# Tuning a minibinder against an Anaerobiospirillum restriction endonuclease

A proline sits in the first turn of a target helix, where hydrophobic side chains mingle with glutamates. That helix, with neighbouring strands and loops, forms the site on this Anaerobiospirillum restriction endonuclease that a 66-residue minibinder is designed to cover. Every structure and binding outcome here is a computational prediction, with no assay behind it.

Target sequence: MYMTDSKAGKQRSCHDLSEYVNKIAAADHKLSHHAVSLEKAKASAFATTKIISPRANARNDLLGHGDFNKPKSMSKEELVAQMLCSKVSTKEINLEKLLQNLFDAKGFKTRCCAESTSRSATLIVSTPSNVKVSVQIKQSARPLTEPMIEIAKEVMTIYGTKHSLLVSLAGFTEKTLAAAKQNDASLKLWSAKDIAKEIIANYSNMDTQVRSCFDKVMSVK

Starting binder: MDLKDKYKLYKKNRAGFLNYLEEIFENGDLEKLKEVREFFRKEPGIDPRFVRLFEKVYKMVIKELQ

Predicted complex (target, then binder):
């Protein structure tokens, strides 16, 4: 979808949700065109899977060192993503509630669908201009496989949304990434790094409970 | 609970049935996939949108195993 309307709206200013919708749409369209680099980042972030699984035992931190005055080329985005995966793995953060808070921080309305299970939740996110996005949050220990693309498209039909966002901290298989690239521009895939980027961009408006989980990492330059 | 009971339970709730199908696909339970496929072939009155979705996904899964 696009979000214009009201006037042309393509996004000329950063009011409303144009900037956020643009971010979703840009990730969609640019992923199709910059798939080489962004998809490579996501493909090599099959490491995201490693971030999630092995860290069950390193909830303690990124340690090898509790101390981060020796930056090893990990960006703040990567540190936040690692912390996110750790906190979700230890259940200190509920991913569905985190994403609800993230969308609320951007001024969107969210609605939880009643069919949510302990490992799968669906949110319907509405912008002020009434653009609707179905967000499926899958808490699988493994990268999501290609059938999830087809299921996401059917969920759009059920809820009448024009955009779909599929979220998995474990990431997505190479075939799933390729299938998403071949689908139309209305479907996006978010891994832990994508969520981390959004947390950083919206941090000051997120709930204090969420911020208490990330404050240490957010202070790193 | 057998598959007919699950479908009957989810008949009023398509999204719930999609979540059930997704669990089967993500778990890689090939025996359950074949069981669902036979149910869809034998049971009359199944929502044809579910049948089309399932067959498309089933073909993806089977192709990947080969």

The binder faces the site mainly with helix 2 and helix 4. Each candidate is built on and compared with the working design, meaning the best one so far.

## 1. E22K and E26D

Binder E22, on helix 2, forms a salt bridge with target K138 and lies against M148 and I151. Binder E26 only grazes target S140, R142 and L144.

The pair is predicted to diminish binding, and no reliable pose emerges. Putting a positive charge beside K138 is the obvious suspect, though the two edits cannot be separated.

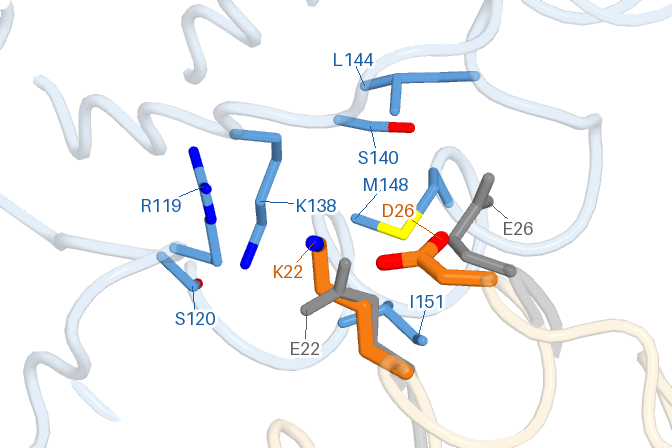
E22K and E26D overlaid on the earlier pose near target K138, M148 and S140, with old side chains gray, new ones orange and target residues blue. Dashes in these pictures mark polar contacts in a single prediction; only those that persist from model to model count as bonds in the text.

## 2. N13R and E22R

Binder N13, in a loop, rests against target E115, while E22 pairs with K138.

The modelled interface deteriorates, leaving the binder's placement uncertain. Arginine at 22 could repel K138 just as lysine could, but N13R may contribute too.

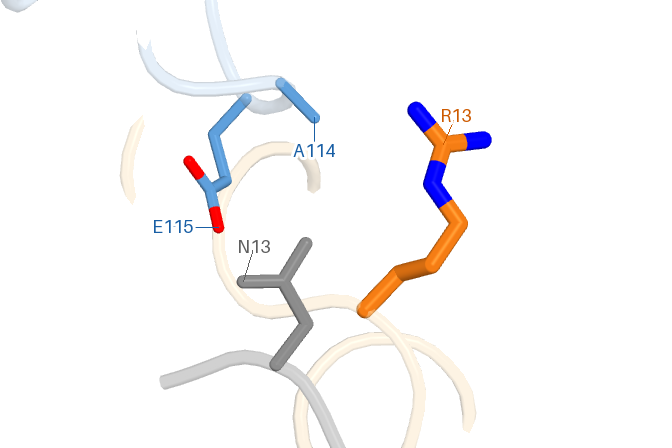
N13R overlaid on the earlier pose beside target A114 and E115.

## 3. E26Q and K56Y

Binder E26 skims the loop around target R142. K56, on helix 4, lies along target E150 and forms a salt bridge with it.

This candidate is predicted to diminish binding and has no dependable pose. Both edits remove a charge; losing the E150 pairing is a plausible cause, but neither is tested alone here.

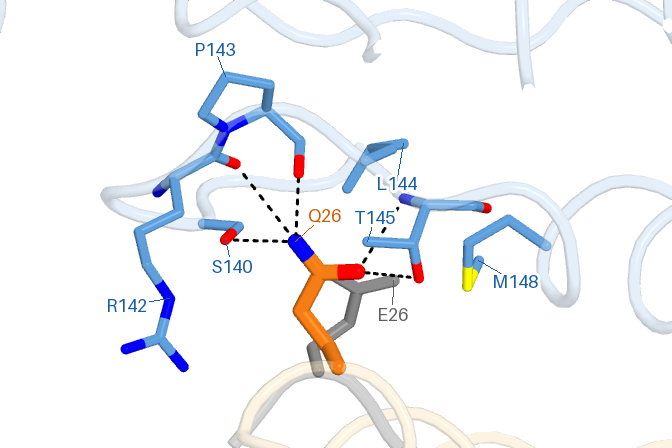
E26Q near target S140, R142 and L144.

## 4. E64I

Binder E64, near the end of helix 4, touches target K175.

With isoleucine, the modelled interface deteriorates and no trustworthy arrangement is found. A branched hydrocarbon may be a poor match for a polar edge where glutamate can accept hydrogen bonds.

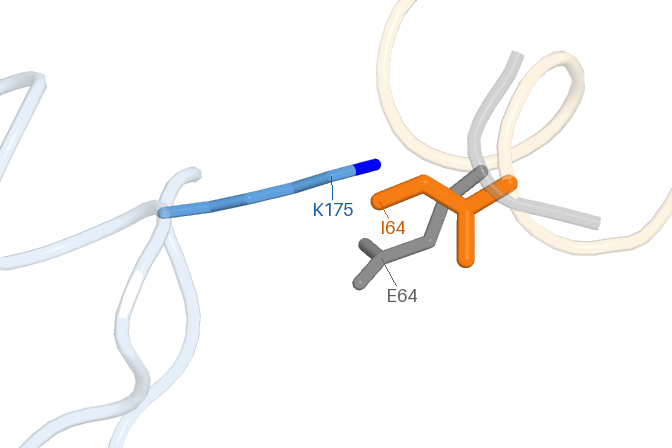
E64I overlaid on the earlier pose near target K175.

## 5. L53V and M60Q

Both positions are on binder helix 4. L53 lies against target E150 and E154, and M60 covers E146, P147 and E150.

Together the edits are predicted to diminish binding, and the pose becomes unreliable. Valine has less reach and glutamine is more polar, so either could weaken the nonpolar packing between the helices.

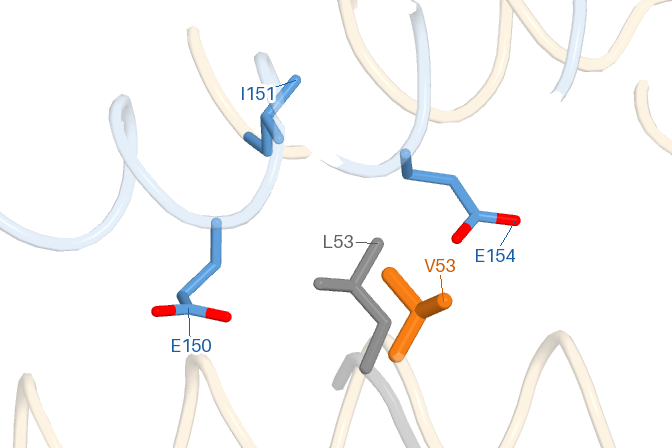
L53V overlaid on the earlier pose beside target E150, I151 and E154.

## 6. R49M

Binder R49, on helix 4, makes only glancing contact with target E154 and T157.

Predicted binding is essentially unchanged, so the working design keeps arginine. M49 does settle against E154, but that packing may merely offset the loss of a positive charge near an acid.

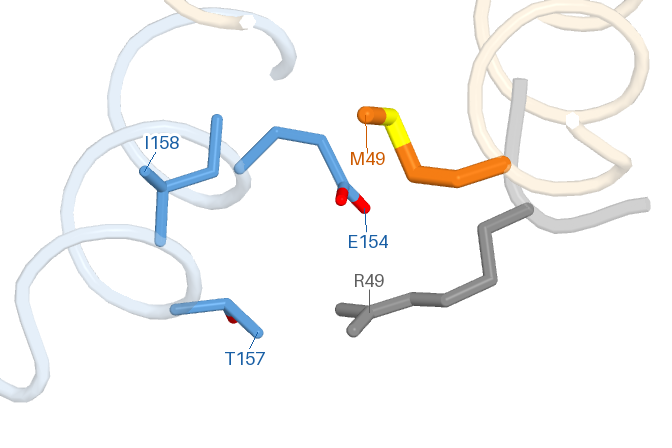
R49M beside target E154, T157 and I158.

## 7. L18Y

Binder L18, on helix 2, nestles against target E154 and I158.

The modelled interface deteriorates, with no convincing docked position. Tyrosine's rigid ring and hydroxyl probably fit poorly in a space that suits a compact aliphatic side chain.

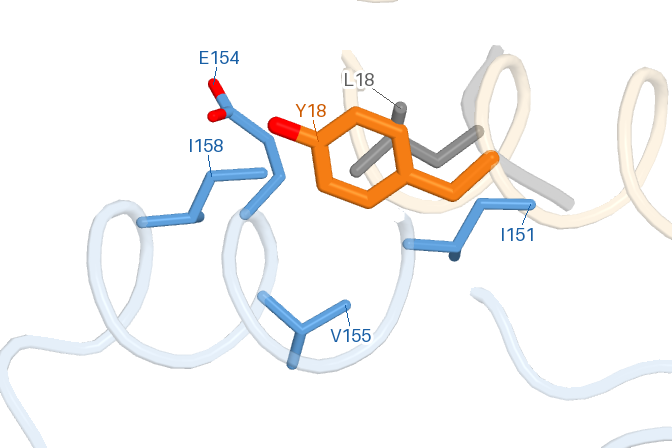
L18Y overlaid on the earlier pose among target I151, E154, V155 and I158.

## 8. M60E

Binder M60 spans target P147 and the flanking E146 and E150.

Glutamate is predicted to diminish binding, and the binder lacks a credible pose. The edit likely trades useful cover over the proline for repulsion from the acids on either side.

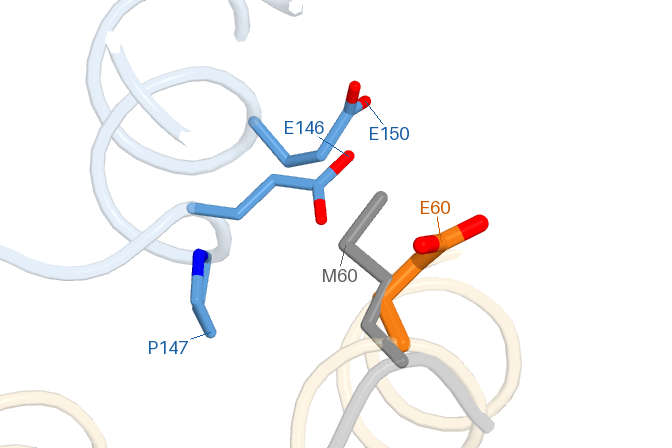
M60E overlaid on the earlier pose facing target E146, P147 and E150.

## 9. E22D

This edit keeps the charge of binder E22, the partner of target K138, but shortens the side chain by one methylene.

The modelled interface deteriorates and the placement is in doubt. Charge alone seems insufficient: glutamate's length may be needed to reach K138 while lying across M148 and I151.

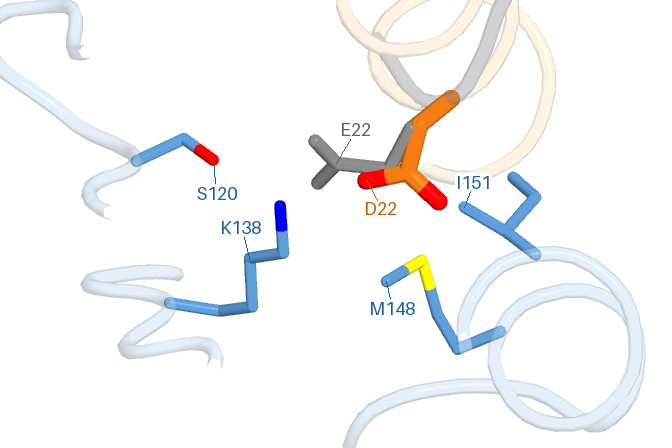
E22D overlaid on the earlier pose near target S120, K138, M148 and I151.

## 10. V57W

Binder V57, on helix 4, sits against target P147.

Tryptophan is predicted to diminish binding, and no well-defined complex results. The proline ring cannot bend out of the way, so a large indole may prop the helices apart.

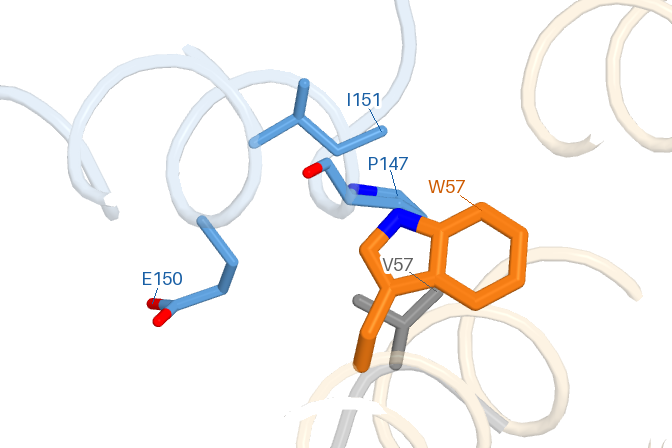
V57W overlaid on the earlier pose beside target P147, E150 and I151.

## 11. E22L and R49Y

Binder E22 combines its K138 salt bridge with packing against target M148 and I151, while R49 brushes E154 and T157.

The modelled interface deteriorates, again without a secure pose. Leucine could suit the hydrophobic neighbours but cannot pair with K138. That fits the other results at 22, although tyrosine at 49 may share the blame.

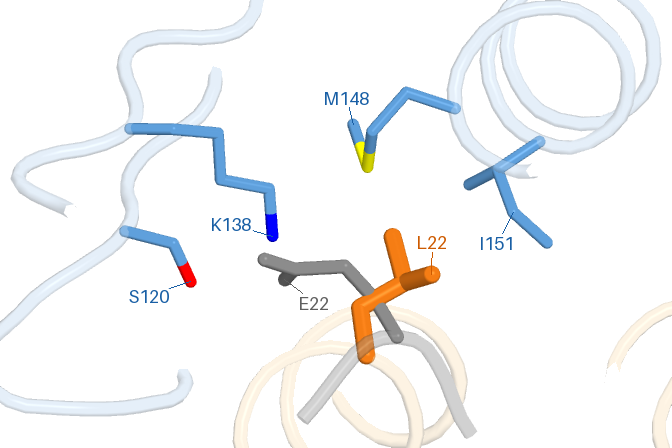
E22L near target S120, K138, M148 and I151.

## 12. L53F

Binder L53 rests on target E150 and E154, a helical turn apart.

Phenylalanine is predicted to boost binding by a large margin, and this becomes the working design. F53 keeps those contacts and also reaches I151. The pose shifts, bringing binder F50 against E154 while N13 loses its packing with E115.

The ring probably fills space that leaves leucine short, spreading over the glutamates' methylenes and onto the isoleucine. This is consistent with the result for the smaller valine, though that edit has a partner.

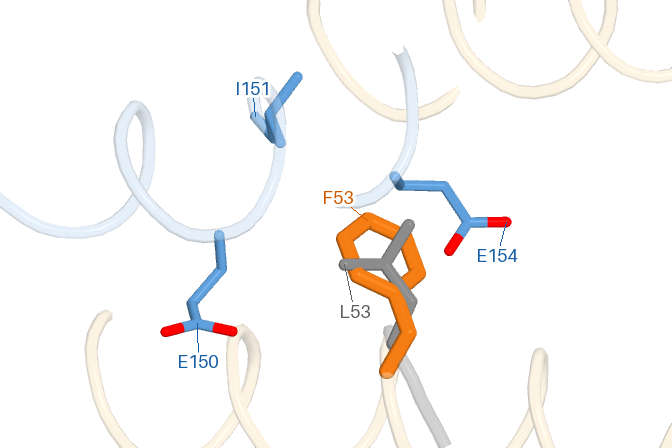
L53F beside target E150, I151 and E154, with the old binder overlaid on the new pose.

## 13. F25M

In the new working design, binder F25 on helix 2 contacts target I151.

The modelled interface improves, and M25 is carried forward with F53. Methionine touches both P147 and I151, and the pose moves again. Binder E64 now meets P147 and hydrogen-bonds to the backbone of E146, while V57 leaves E150. A flexible side chain may share the space around I151 with F53 more easily than another ring does.

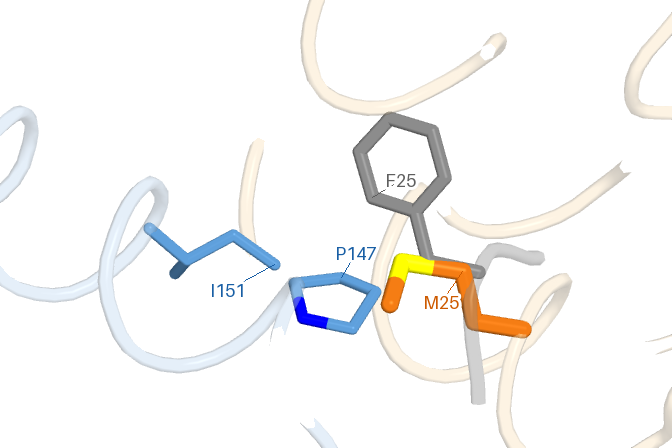
F25M beside target P147 and I151.

## 14. K56Y

Binder K56 lies along target E150 and forms a salt bridge with it, although the like-charged target K153 is close.

Tyrosine is predicted to diminish binding sharply, with no reliable pose, so lysine stays. The attraction to E150 apparently outweighs any repulsion from K153, and the ring may also fit badly. This suggests K56Y could account for the result of candidate 3, albeit on a different background.

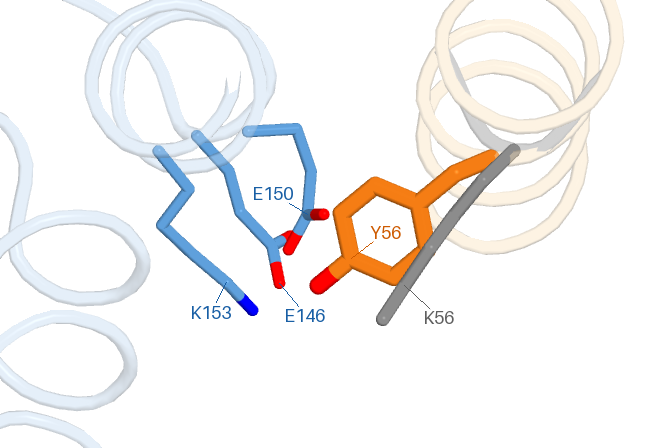
K56Y overlaid on the earlier pose near target E146, E150 and K153.

## 15. G16K and N27K

Both sites are on binder helix 2. G16 only just reaches target E115, and N27 has no consistent contact with the target.

The pair is predicted to boost binding, and both edits are kept. K16 still only grazes E115, and K27 finds no steady partner. Elsewhere, binder R14 gains a salt bridge to target E154 as R49 loses one, and A15 moves off Y159.

These contacts do not explain the gain. Replacing glycine and asparagine may stabilise the helix, or extra positive charge may complement the acidic site, but neither edit can be credited alone.

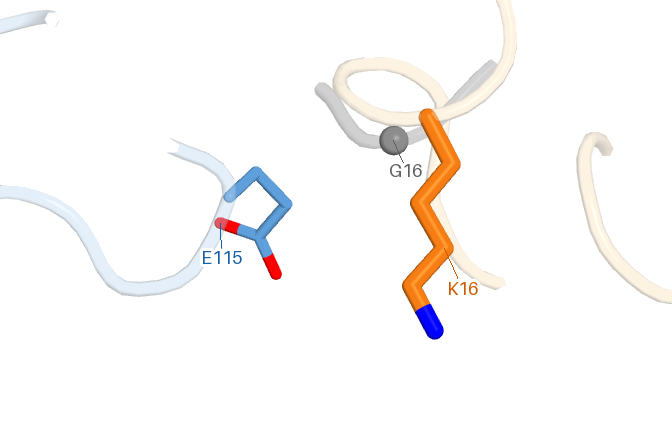
G16K near target E115.

## What this target wants from a binder

The best design overall is candidate 15, carrying G16K, F25M, N27K and L53F. Its modelled interface is confident, and its predicted binding is far better than the start's.

Final binder: MDLKDKYKLYKKNRAKFLNYLEEIMEKGDLEKLKEVREFFRKEPGIDPRFVRFFEKVYKMVIKELQ

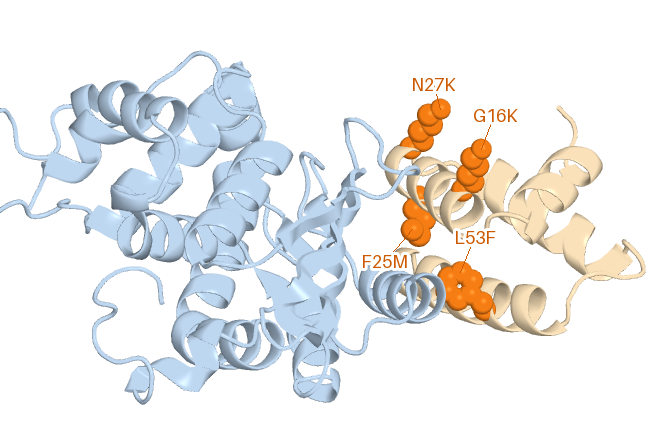
The final complex, with the target pale blue, the binder pale orange and side chains that differ from the start as orange spheres.

The predictions favor closely fitted hydrophobic cover along the target helix. That means an aromatic at binder 53 over E150, I151 and E154, flexible methionines at 25 and 60 against P147, and leucine at 18 against E154, V155 and I158.

Around that cover, they favor complementary charges with enough reach. Binder E22 pairs with target K138 and hydrogen-bonds to S120, K56 pairs with E150, and polar E64 meets the backbone of E146. The final model also has binder R14 paired with target E154, E26 with R119, and N13 and N19 hydrogen-bonded to E115, though no single edit tests those positions. Lysines at 16 and 27 are favored as a pair.

The predictions argue against shortening E22, and probably against removing or reversing its charge. They also disfavor an acid at 60, isoleucine at 64, tyrosine at 18 or 56 and tryptophan at 57. Of the aromatic substitutions tried, only the one at 53 improves the modelled interface.